Side-chain swaps in an antibody Fv designed against YqzH

The target is YqzH, an uncharacterized protein from Bacillus subtilis. The site is a largely helical surface with a connecting loop, rich in glutamate and aspartate and dotted with tyrosines and alanines.

Target sequence: MEKFVEKMLGQALRQYGRNVAIDPLSPYEKQSLKAALQERRNEEPDEDLHAHIEDIIYDYVTNQGLFS

Starting Fv: VH: EVQLLESGGGLVQPGGSLRLSCAASGFIRRNRPMSWVRQAPGKGLEWVSSINSNGDSTYYADSVKGRFTISRDNSKNTLYLQMNSLRAEDTAVYYCARRGYTTPTSKEPSYVWGQGTTVTVSS VL: QAVLTQPASLSASPGASASLTCTLRSGFNVGGYSIYWYQQKPGSPPQYLLRYFTDLLKQQGSGVPSRFSGSKDASANAGILLISGLQSEDEADYYCMINHNYRLVFGGGTKLTVL

Predicted structure:
């Protein structure tokens, strides 16, 4: 479960130019992104997991100013 | 970018029925959960009902359960609220609301709301 | 059932700060929810202000001044809307909301008076 979620997070981040094999998620980033996923599950548990992860990663990169 | 437009409000007698519609237009990337929220004159905001993205799960406030039915037609990007056995306390402005998108170029709020449609239940 | 509680009213002076609380009922943890904030002026529909989950995961509404900000008080199990540099146009009703299992739970609203 956790390993699968981390893989999906990494795949979503690749769309924004981050390769987690070279630039791994820090413990703080993992904690924050997993908490956001649980938040989305609390709100809308029947929605697709992939959709939640896409929304979370986009929200994260927007807040970090990683776009150019 | 996404705009919501409610319709179907009006004046109705107690015990009557109305059907509200909410048409979504603009750029729609995927189906999202949608909700009805109402506000009686001089009162606060009250959640009425929600429906999931594909329409197979529905949720209702206790005050409307058994009388109101939420539904959606994703081919028309339209949300519906069938209101039966209407009561004076159902008098309110009814808003539809939809989970918004966060994009680099979008100023879309986390929830997009329509302008509301007024339902008046009076003898 | 999830319930949000807001004080009915709050008064503050122009130029001061107002801290509006939105307390989540015991049995639910505020840390697990985004807190959505809305402003409503008489005769108008509610207007989206902001969403706060964490400092990393938040959204300011379009055109909403930066003097509006969100936070959480974990010890009080509450969301907080901070309005700094209060102006007369900030006088309004303020609602908080969470989404719990597709239910949009609203607080009862706080009437902010700027005197």
């Amino acid at each position: 479960m956790e390993k699968f979620v981390e893989k999906m997070l990494g795949q979503a981040l690749r769309q924004y130019g981050r390769n987690v094999a070279i630039d791994p998620l820090s413990p703080y980033e993992k904690q924050s992104l997993k908490a956001a996923l649980q938040e989305r599950r609390n709100e809308e548990p029947d929605e697709d997991l992939h959709a939640h992860i896409e929304d979370i990663i986009y929200d994260y990169v927007t807040n970090q100013g990683l776009f150019s | 970018e996404v705009q919501l437009l409610e319709s179907g409000g009006g004046l109705v007698q107690p015990g009557g029925s109305l059907r509200l519609s909410c048409a979504a237009s603009g750029f729609i990337r995927r189906n999202r959960p949608m909700s009805w929220v109402r506000q009686a004159p001089g009162k606060g905001l009250e959640w009425v009902s929600s429906i999931n993205s594909n329409g197979d799960s529905t949720y209702y406030a206790d005050s409307v359960k058994g009388r109101f039915t939420i539904s959606r037609d994703n081919s028309k990007n339209t949300l519906y609220l069938q209101m039966n056995s209407l009561r004076a306390e159902d008098t309110a402005v009814y808003y539809c609301a939809r989970r918004g998108y966060t994009t680099p170029t979008s100023k879309e709020p986390s929830y997009v709301w329509g302008q509301g449609t007024t339902v008046t239940v009076s003898s | 059932q999830a319930v949000l509680t807001q004080p009915a009213s709050l008064s503050a002076s122009p130029g001061a700060s107002a801290s509006l609380t939105c307390t989540l009922r015991s049995g639910f943890n505020v840390g697990g929810y985004s807190i959505y904030w809305y402003q409503q002026k008489p005769g108008s529909p509610p207007q989206y202000l902001l969403r706060y989950f964490t400092d990393l995961l938040k959204q300011q509404g379009s055109g909403v001044p930066s003097r509006f900000s969100g936070s959480k008080d974990a010890s009080a199990n509450a969301g907080i809307l901070l309005i700094s540099g209060l102006q007369s146009e900030d006088e309004a009703d303020y609602y908080c909301m969470i989404n719990h299992n597709y239910r949009l739970v609203f607080g009862g609203g706080t009437k902010l008076t700027v005197l």

All structures and binding changes described here are computational predictions, not measurements. HC and LC mark the antibody's heavy and light chains, and unprefixed residues belong to YqzH. Numbering is sequential along each chain.

Trial 1, LC L56V + LC Y102A, probably ranks lower than the starting design, which remains the parent, meaning the best design so far. In CDR-L3, LC Tyr102 lies along the loop from Glu44 to Glu47 and hydrogen-bonds to it, whereas alanine keeps only a backbone bond to Glu43. LC Val56 retains the CDR-L2 contact with Tyr28 and adds Gln31. The missing ring is the likelier cost, though the swaps are not separated and the pose shifts.

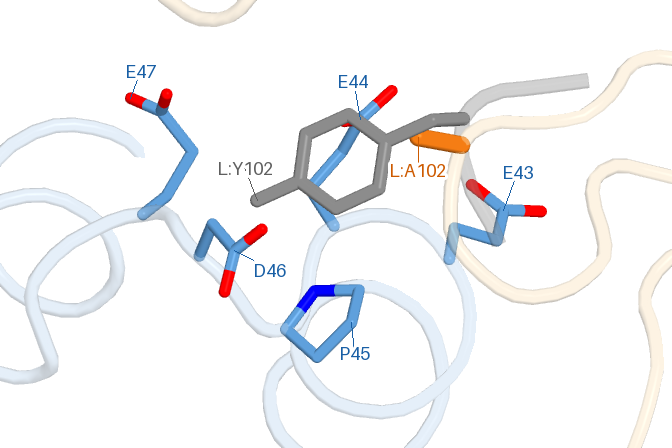
LC Y102A beside Glu43 to Glu47, with the old side chain gray, the new one orange and target residues blue. In every panel, a dashed line is a polar contact in that particular model; the discussion ignores those that don't recur across predictions.

Trial 2, HC Y101R + LC F53L, comes out ahead in the prediction. HC Tyr101 in CDR-H3 has no consistent partner, but arginine forms salt bridges with Glu54 and Asp55 and rests against Tyr58. In CDR-L2, LC Leu53 keeps the phenylalanine's contacts with Ala35 and Glu39 and adds Ala36. Charge pairing and a closer fit against the helix may both contribute, and both swaps enter the parent.

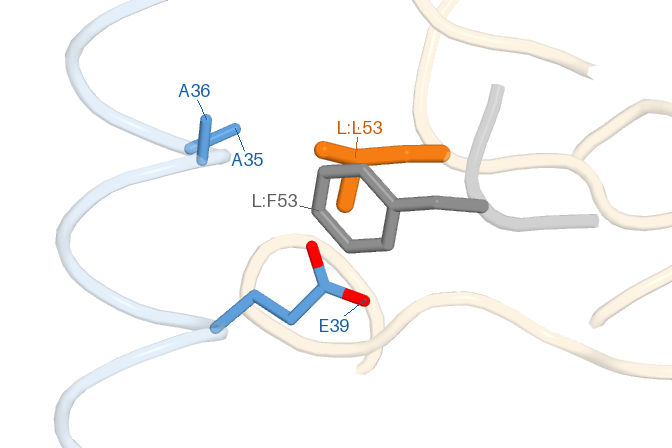
LC F53L with Ala35, Ala36 and Glu39.

Trial 3, LC Y33S, leaves predicted affinity about the same and is not kept. The CDR-L1 tyrosine leans on Asn42, while serine only grazes Glu39. The ring appears dispensable, perhaps because new heavy-chain contacts offset its loss.

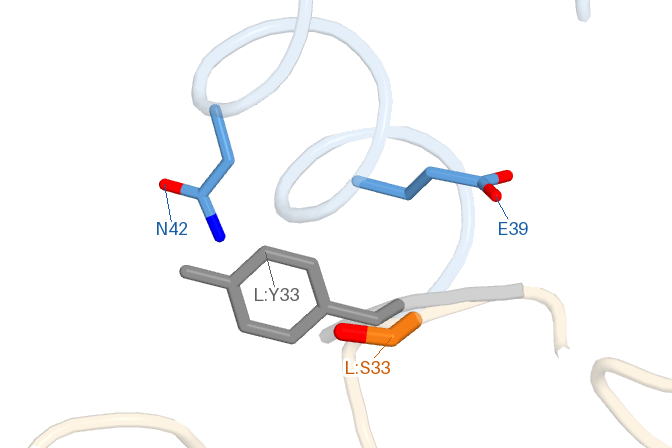
LC Y33S with Glu39 and Asn42.

Trial 4, HC R30Y, ranks about level with the parent, which stands. The CDR-H1 arginine pairs with Glu54 and Asp55, and tyrosine finds no lasting contact. Nearby HC Arg32 trades Asp55 for Glu44 and Glu47, suggesting that this acidic surface offers alternative partners.

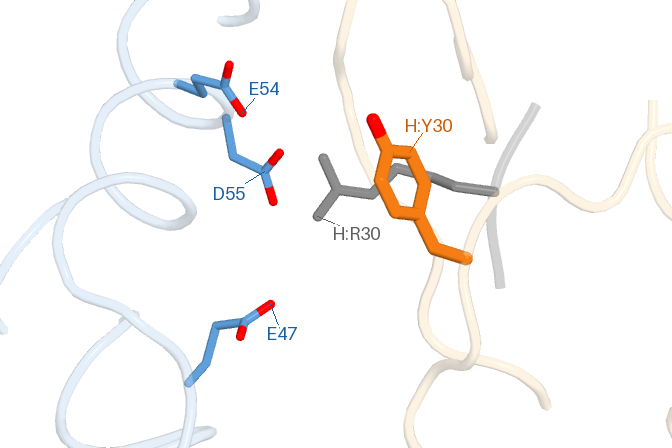
HC R30Y with Glu47, Glu54 and Asp55.

Trial 5, LC K58N, is predicted to weaken binding and is dropped. Either residue at this CDR-L2 position makes a backbone hydrogen bond to Asn63, so the direct contact does not explain the result. Removing a positive charge near an acidic target is one possible cause.

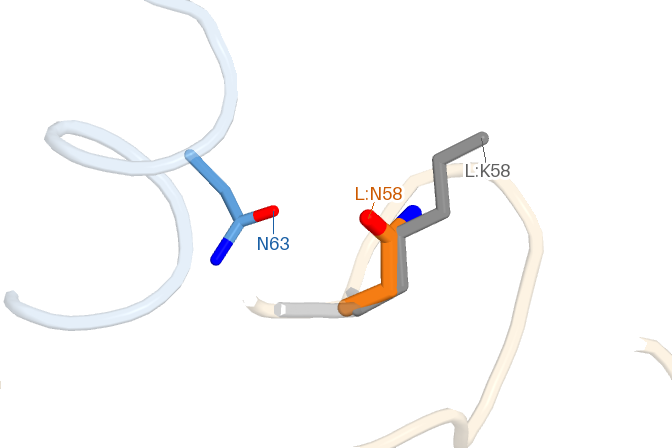
LC K58N with Asn63.

Trial 6, HC R30G + HC R101Y + LC L53R + LC N101I, ranks far lower and is discarded. Both heavy-chain swaps remove salt bridges to Glu54 and Asp55, although the tyrosine lies against Tyr58 and Asp59. LC Arg53 pairs with Glu39 but leaves Ala35 and Ala36, and LC Ile101 keeps Pro45 while losing a backbone bond to Asn42. The pose moves, and the lost charge pairs are only one of several plausible causes.

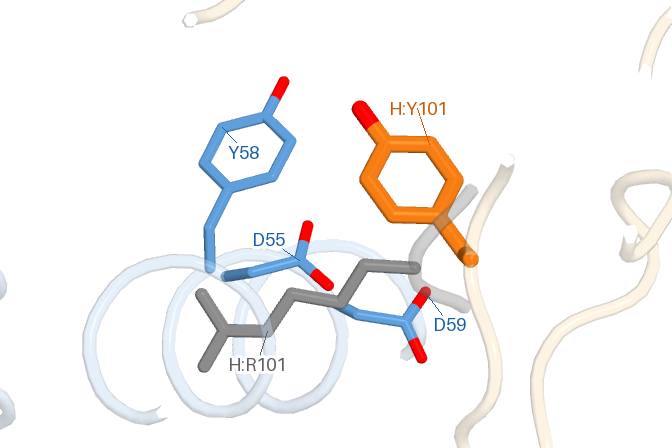
HC R101Y with Asp55, Tyr58 and Asp59, the old binder superimposed on the new pose.

With trial 7, HC T102R, predicted affinity is slightly higher. Threonine at this CDR-H3 position only brushes Tyr58, Asp59 and Thr62. Arginine settles against Tyr58, hydrogen-bonds to Thr62 and forms a salt bridge with Asp59. Its length and charge seem to suit this acidic helix, and it joins the parent.

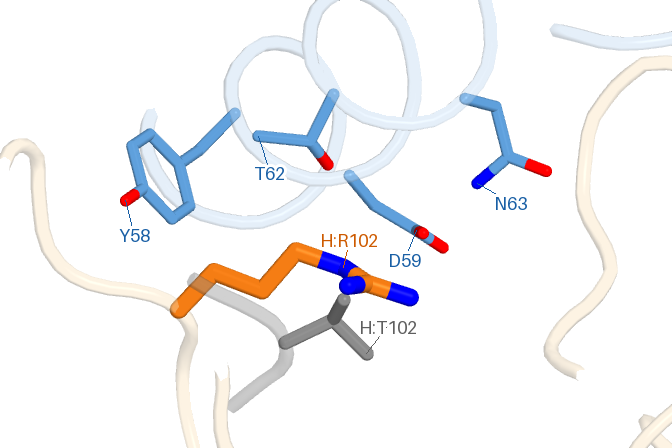
HC T102R with Tyr58, Asp59, Thr62 and Asn63.

Trial 8, HC R99S + LC T54S, makes little difference to the prediction, so the parent stays. HC Arg99 pairs with Glu43 but sits near the like-charged Arg40; serine hydrogen-bonds to Glu44 instead. Losing an attraction and a repulsion together may roughly cancel. In CDR-L2, LC Ser54 keeps only a faint contact with Ser32, the threonine's hydrogen-bond partner.

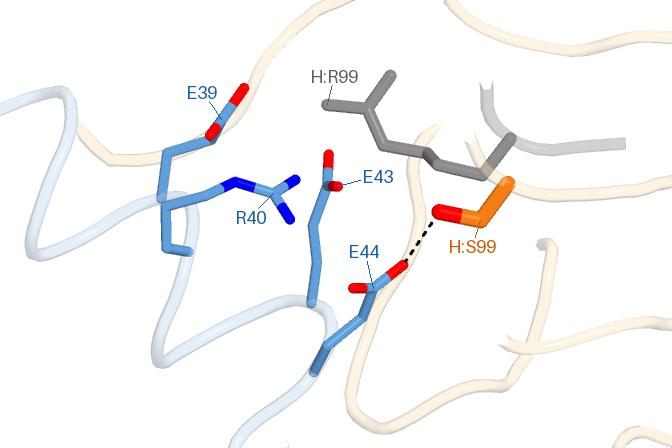
HC R99S with Glu39, Arg40, Glu43 and Glu44.

Trial 9, HC R30G + HC R102T, comes out behind in the prediction and is set aside. Glycine gives up the salt bridges to Glu54 and Asp55. Threonine still meets Tyr58 and Asp59 and makes a backbone bond to Asp55, but loses the Asp59 salt bridge and the Thr62 hydrogen bond. Withdrawing two positive charges from this helix probably accounts for the decline.

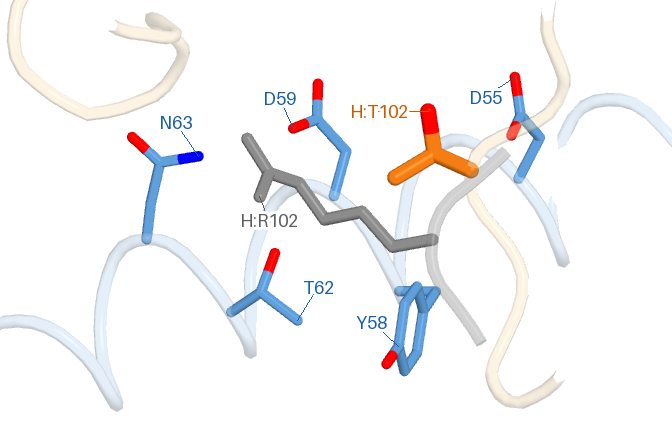
HC R102T with Asp55, Tyr58, Asp59 and Thr62.

Trial 10, HC R30F + LC Y36R + LC T54V + LC N99R, ranks lower and is not adopted. Both new arginines pair with Glu43, and LC Arg99 also reaches Glu44, but it comes close to Arg40, and HC Arg99 loses its own bridge to Glu43 as the pose shifts. Phenylalanine forfeits Glu54 and Asp55, and valine cannot keep the hydrogen bond to Ser32. Crowded positive charge may contribute, though no swap is isolated.

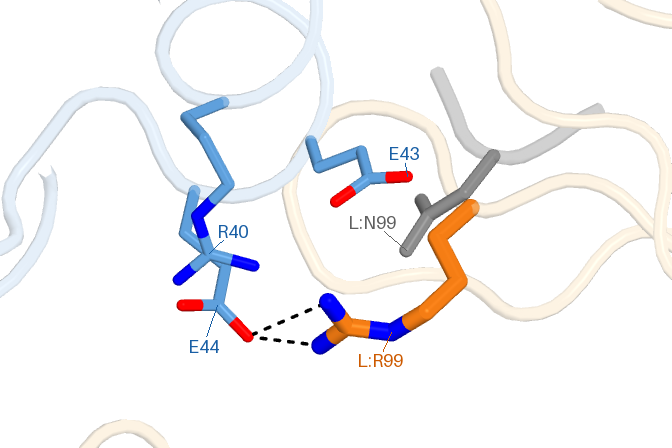
LC N99R with Arg40, Glu43 and Glu44.

For trial 11, HC G100P + LC T54S, predicted affinity is far lower, and the parent is retained. Neither glycine nor proline at HC position 100 holds a target contact, and LC Ser54 still hydrogen-bonds to Ser32. However, HC Arg30 loses Glu54 and Asp55, and HC Arg32 loses Asp55, as both turn to glutamates in the target's loop. Proline may act indirectly by constraining CDR-H3 in a way this parent tolerates poorly.

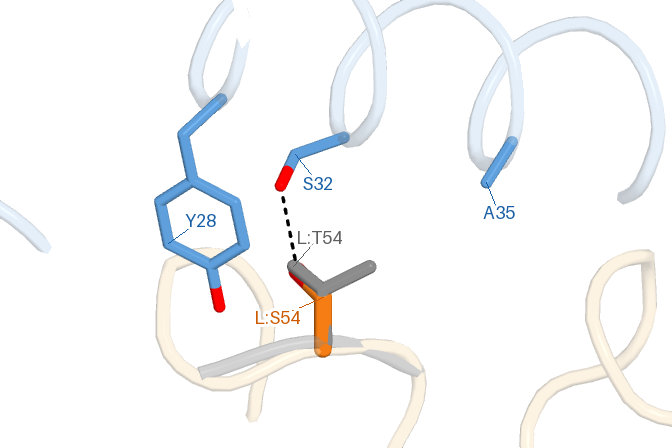
LC T54S with Tyr28, Ser32 and Ala35.

Trial 12, HC N52K + HC T103F, roughly ties with the parent and is not carried forward. In CDR-H2, lysine replaces a hydrogen bond to Asp46 with salt bridges to Asp46 and Glu47. HC Thr103 makes a backbone bond to Tyr58, whereas phenylalanine nestles among residues including Leu33, Ala36 and Tyr60. The pose changes, and the added contacts bring no evident predicted gain.

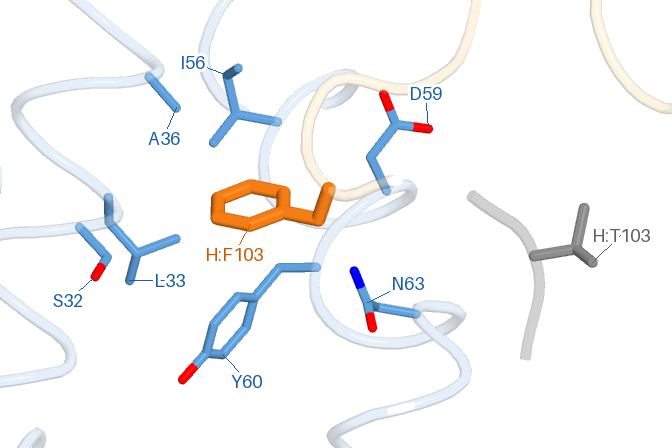
HC T103F with Ser32, Leu33, Ala36, Asp59, Tyr60 and Asn63, the old binder superimposed on the new pose.

Trial 13, HC R30G + HC R102T + LC L53F + LC L56S, is predicted to weaken binding, leaving the parent in place. The heavy-chain swaps again remove salt bridges to Glu54, Asp55 and Asp59. In a shifted pose, LC Phe53 keeps the leucine's partners, while LC Ser56 holds Tyr60 and gains a backbone bond to Asn63 but loses Tyr28, Glu29 and Ser32. The heavy-chain pair already ranks lower in trial 9, so the light chain's share is unclear.

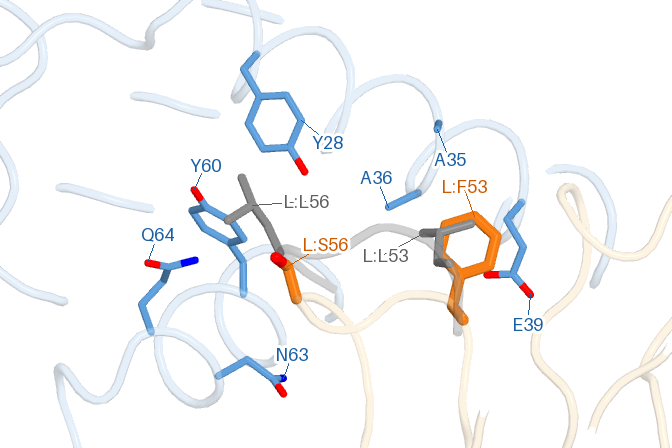
LC L56S + LC L53F with Tyr28, Ala35, Ala36, Glu39, Tyr60 and Asn63.

Trial 14, HC N31K + HC R99S + HC G100P + LC T54S, ranks higher and becomes the parent. HC Lys31, like the asparagine before it, has no persistent contact. HC Ser99 sheds both the Glu43 salt bridge and the close approach to Arg40, HC Pro100 skims Asp55, and LC Ser54 keeps the Ser32 hydrogen bond. HC Arg101 and HC Arg102 gain backbone-mediated bonds to Ala51 and Asp55, respectively, while HC Arg30 loses its salt bridges. Three of these swaps bring no benefit in trials 8 and 11, so context appears to matter. Proline may fit better beside serine than beside arginine, or the lysine may add long-range attraction.

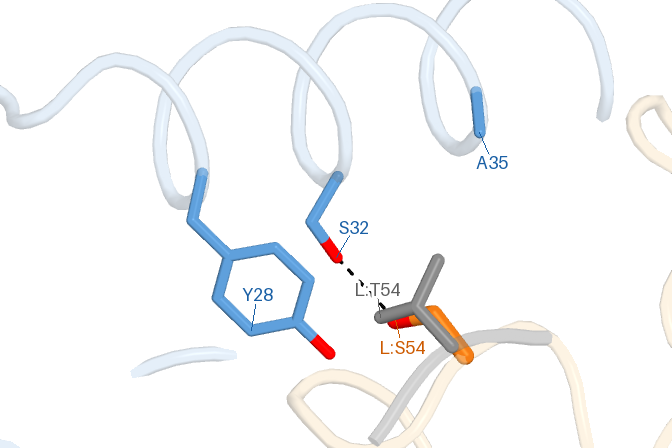
LC T54S beside Tyr28, Ser32 and Ala35.

Trial 15, HC S99K + LC Y33W, comes out far behind in the prediction and is rejected. Where serine just reaches Glu44, lysine forms a salt bridge with Glu43, yet HC Arg101 leaves Ala51 and Glu54 for Glu47. Tryptophan makes only glancing contact with Glu39 and Asn42, loosening the tyrosine's hold on Asn42. Either a rearranged CDR-H3 or the bulkier ring could be responsible.

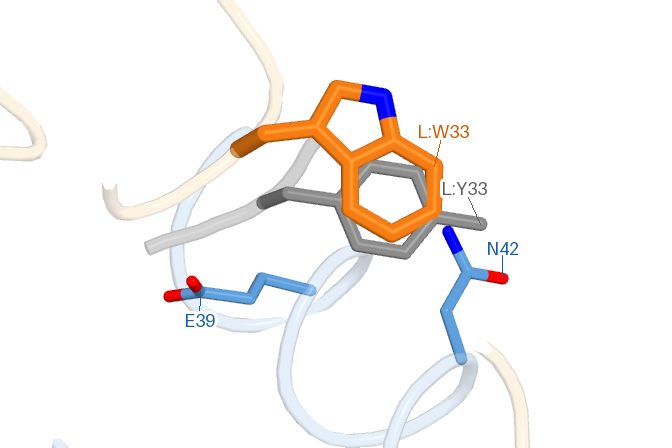
LC Y33W with Glu39 and Asn42.

The best design is that of trial 14, which ranks far higher than the start and has a confidently predicted interface. It carries HC N31K + HC R99S + HC G100P + HC Y101R + HC T102R + LC F53L + LC T54S.

Final Fv: VH: EVQLLESGGGLVQPGGSLRLSCAASGFIRRKRPMSWVRQAPGKGLEWVSSINSNGDSTYYADSVKGRFTISRDNSKNTLYLQMNSLRAEDTAVYYCARSPRRTPTSKEPSYVWGQGTTVTVSS VL: QAVLTQPASLSASPGASASLTCTLRSGFNVGGYSIYWYQQKPGSPPQYLLRYLSDLLKQQGSGVPSRFSGSKDASANAGILLISGLQSEDEADYYCMINHNYRLVFGGGTKLTVL

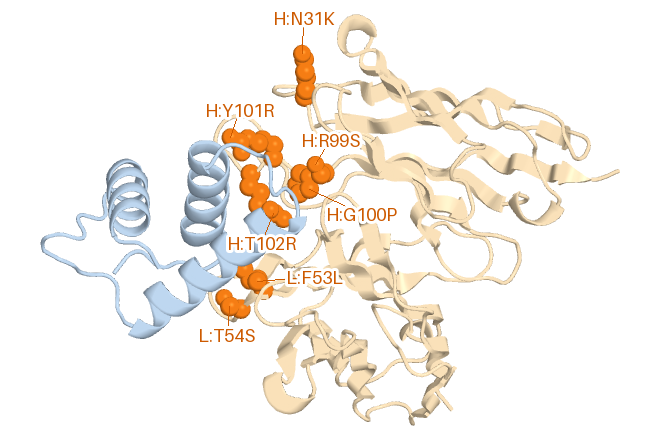
The final complex, with YqzH pale blue, the Fv pale orange and side chains that differ from the start as orange spheres.

The predictions favor long, positive side chains facing the acidic helix from Glu54 to Asp59, supplied by HC Arg101, HC Arg102 and the framework residue LC Arg51. On the target's loop, HC Arg32 pairs with Glu44 and Glu47, and the aromatic LC Tyr102 is probably worth keeping. CDR-L2 provides nonpolar packing, with LC Leu53 against Ala35 and Ala36 and LC Leu56 and LC Leu57 around Ser32 and Tyr60, alongside a small hydroxyl side chain at LC position 54. Lysine is preferred to asparagine at LC position 58.

The predictions disfavor stripping several arginines from the acidic helix. Variants that add positive residues around Glu43, near Arg40, also rank lower despite their new salt bridges, although other swaps accompany them. HC Pro100 is favored only in the design that also has HC Ser99 and HC Lys31, so these are best treated as a set.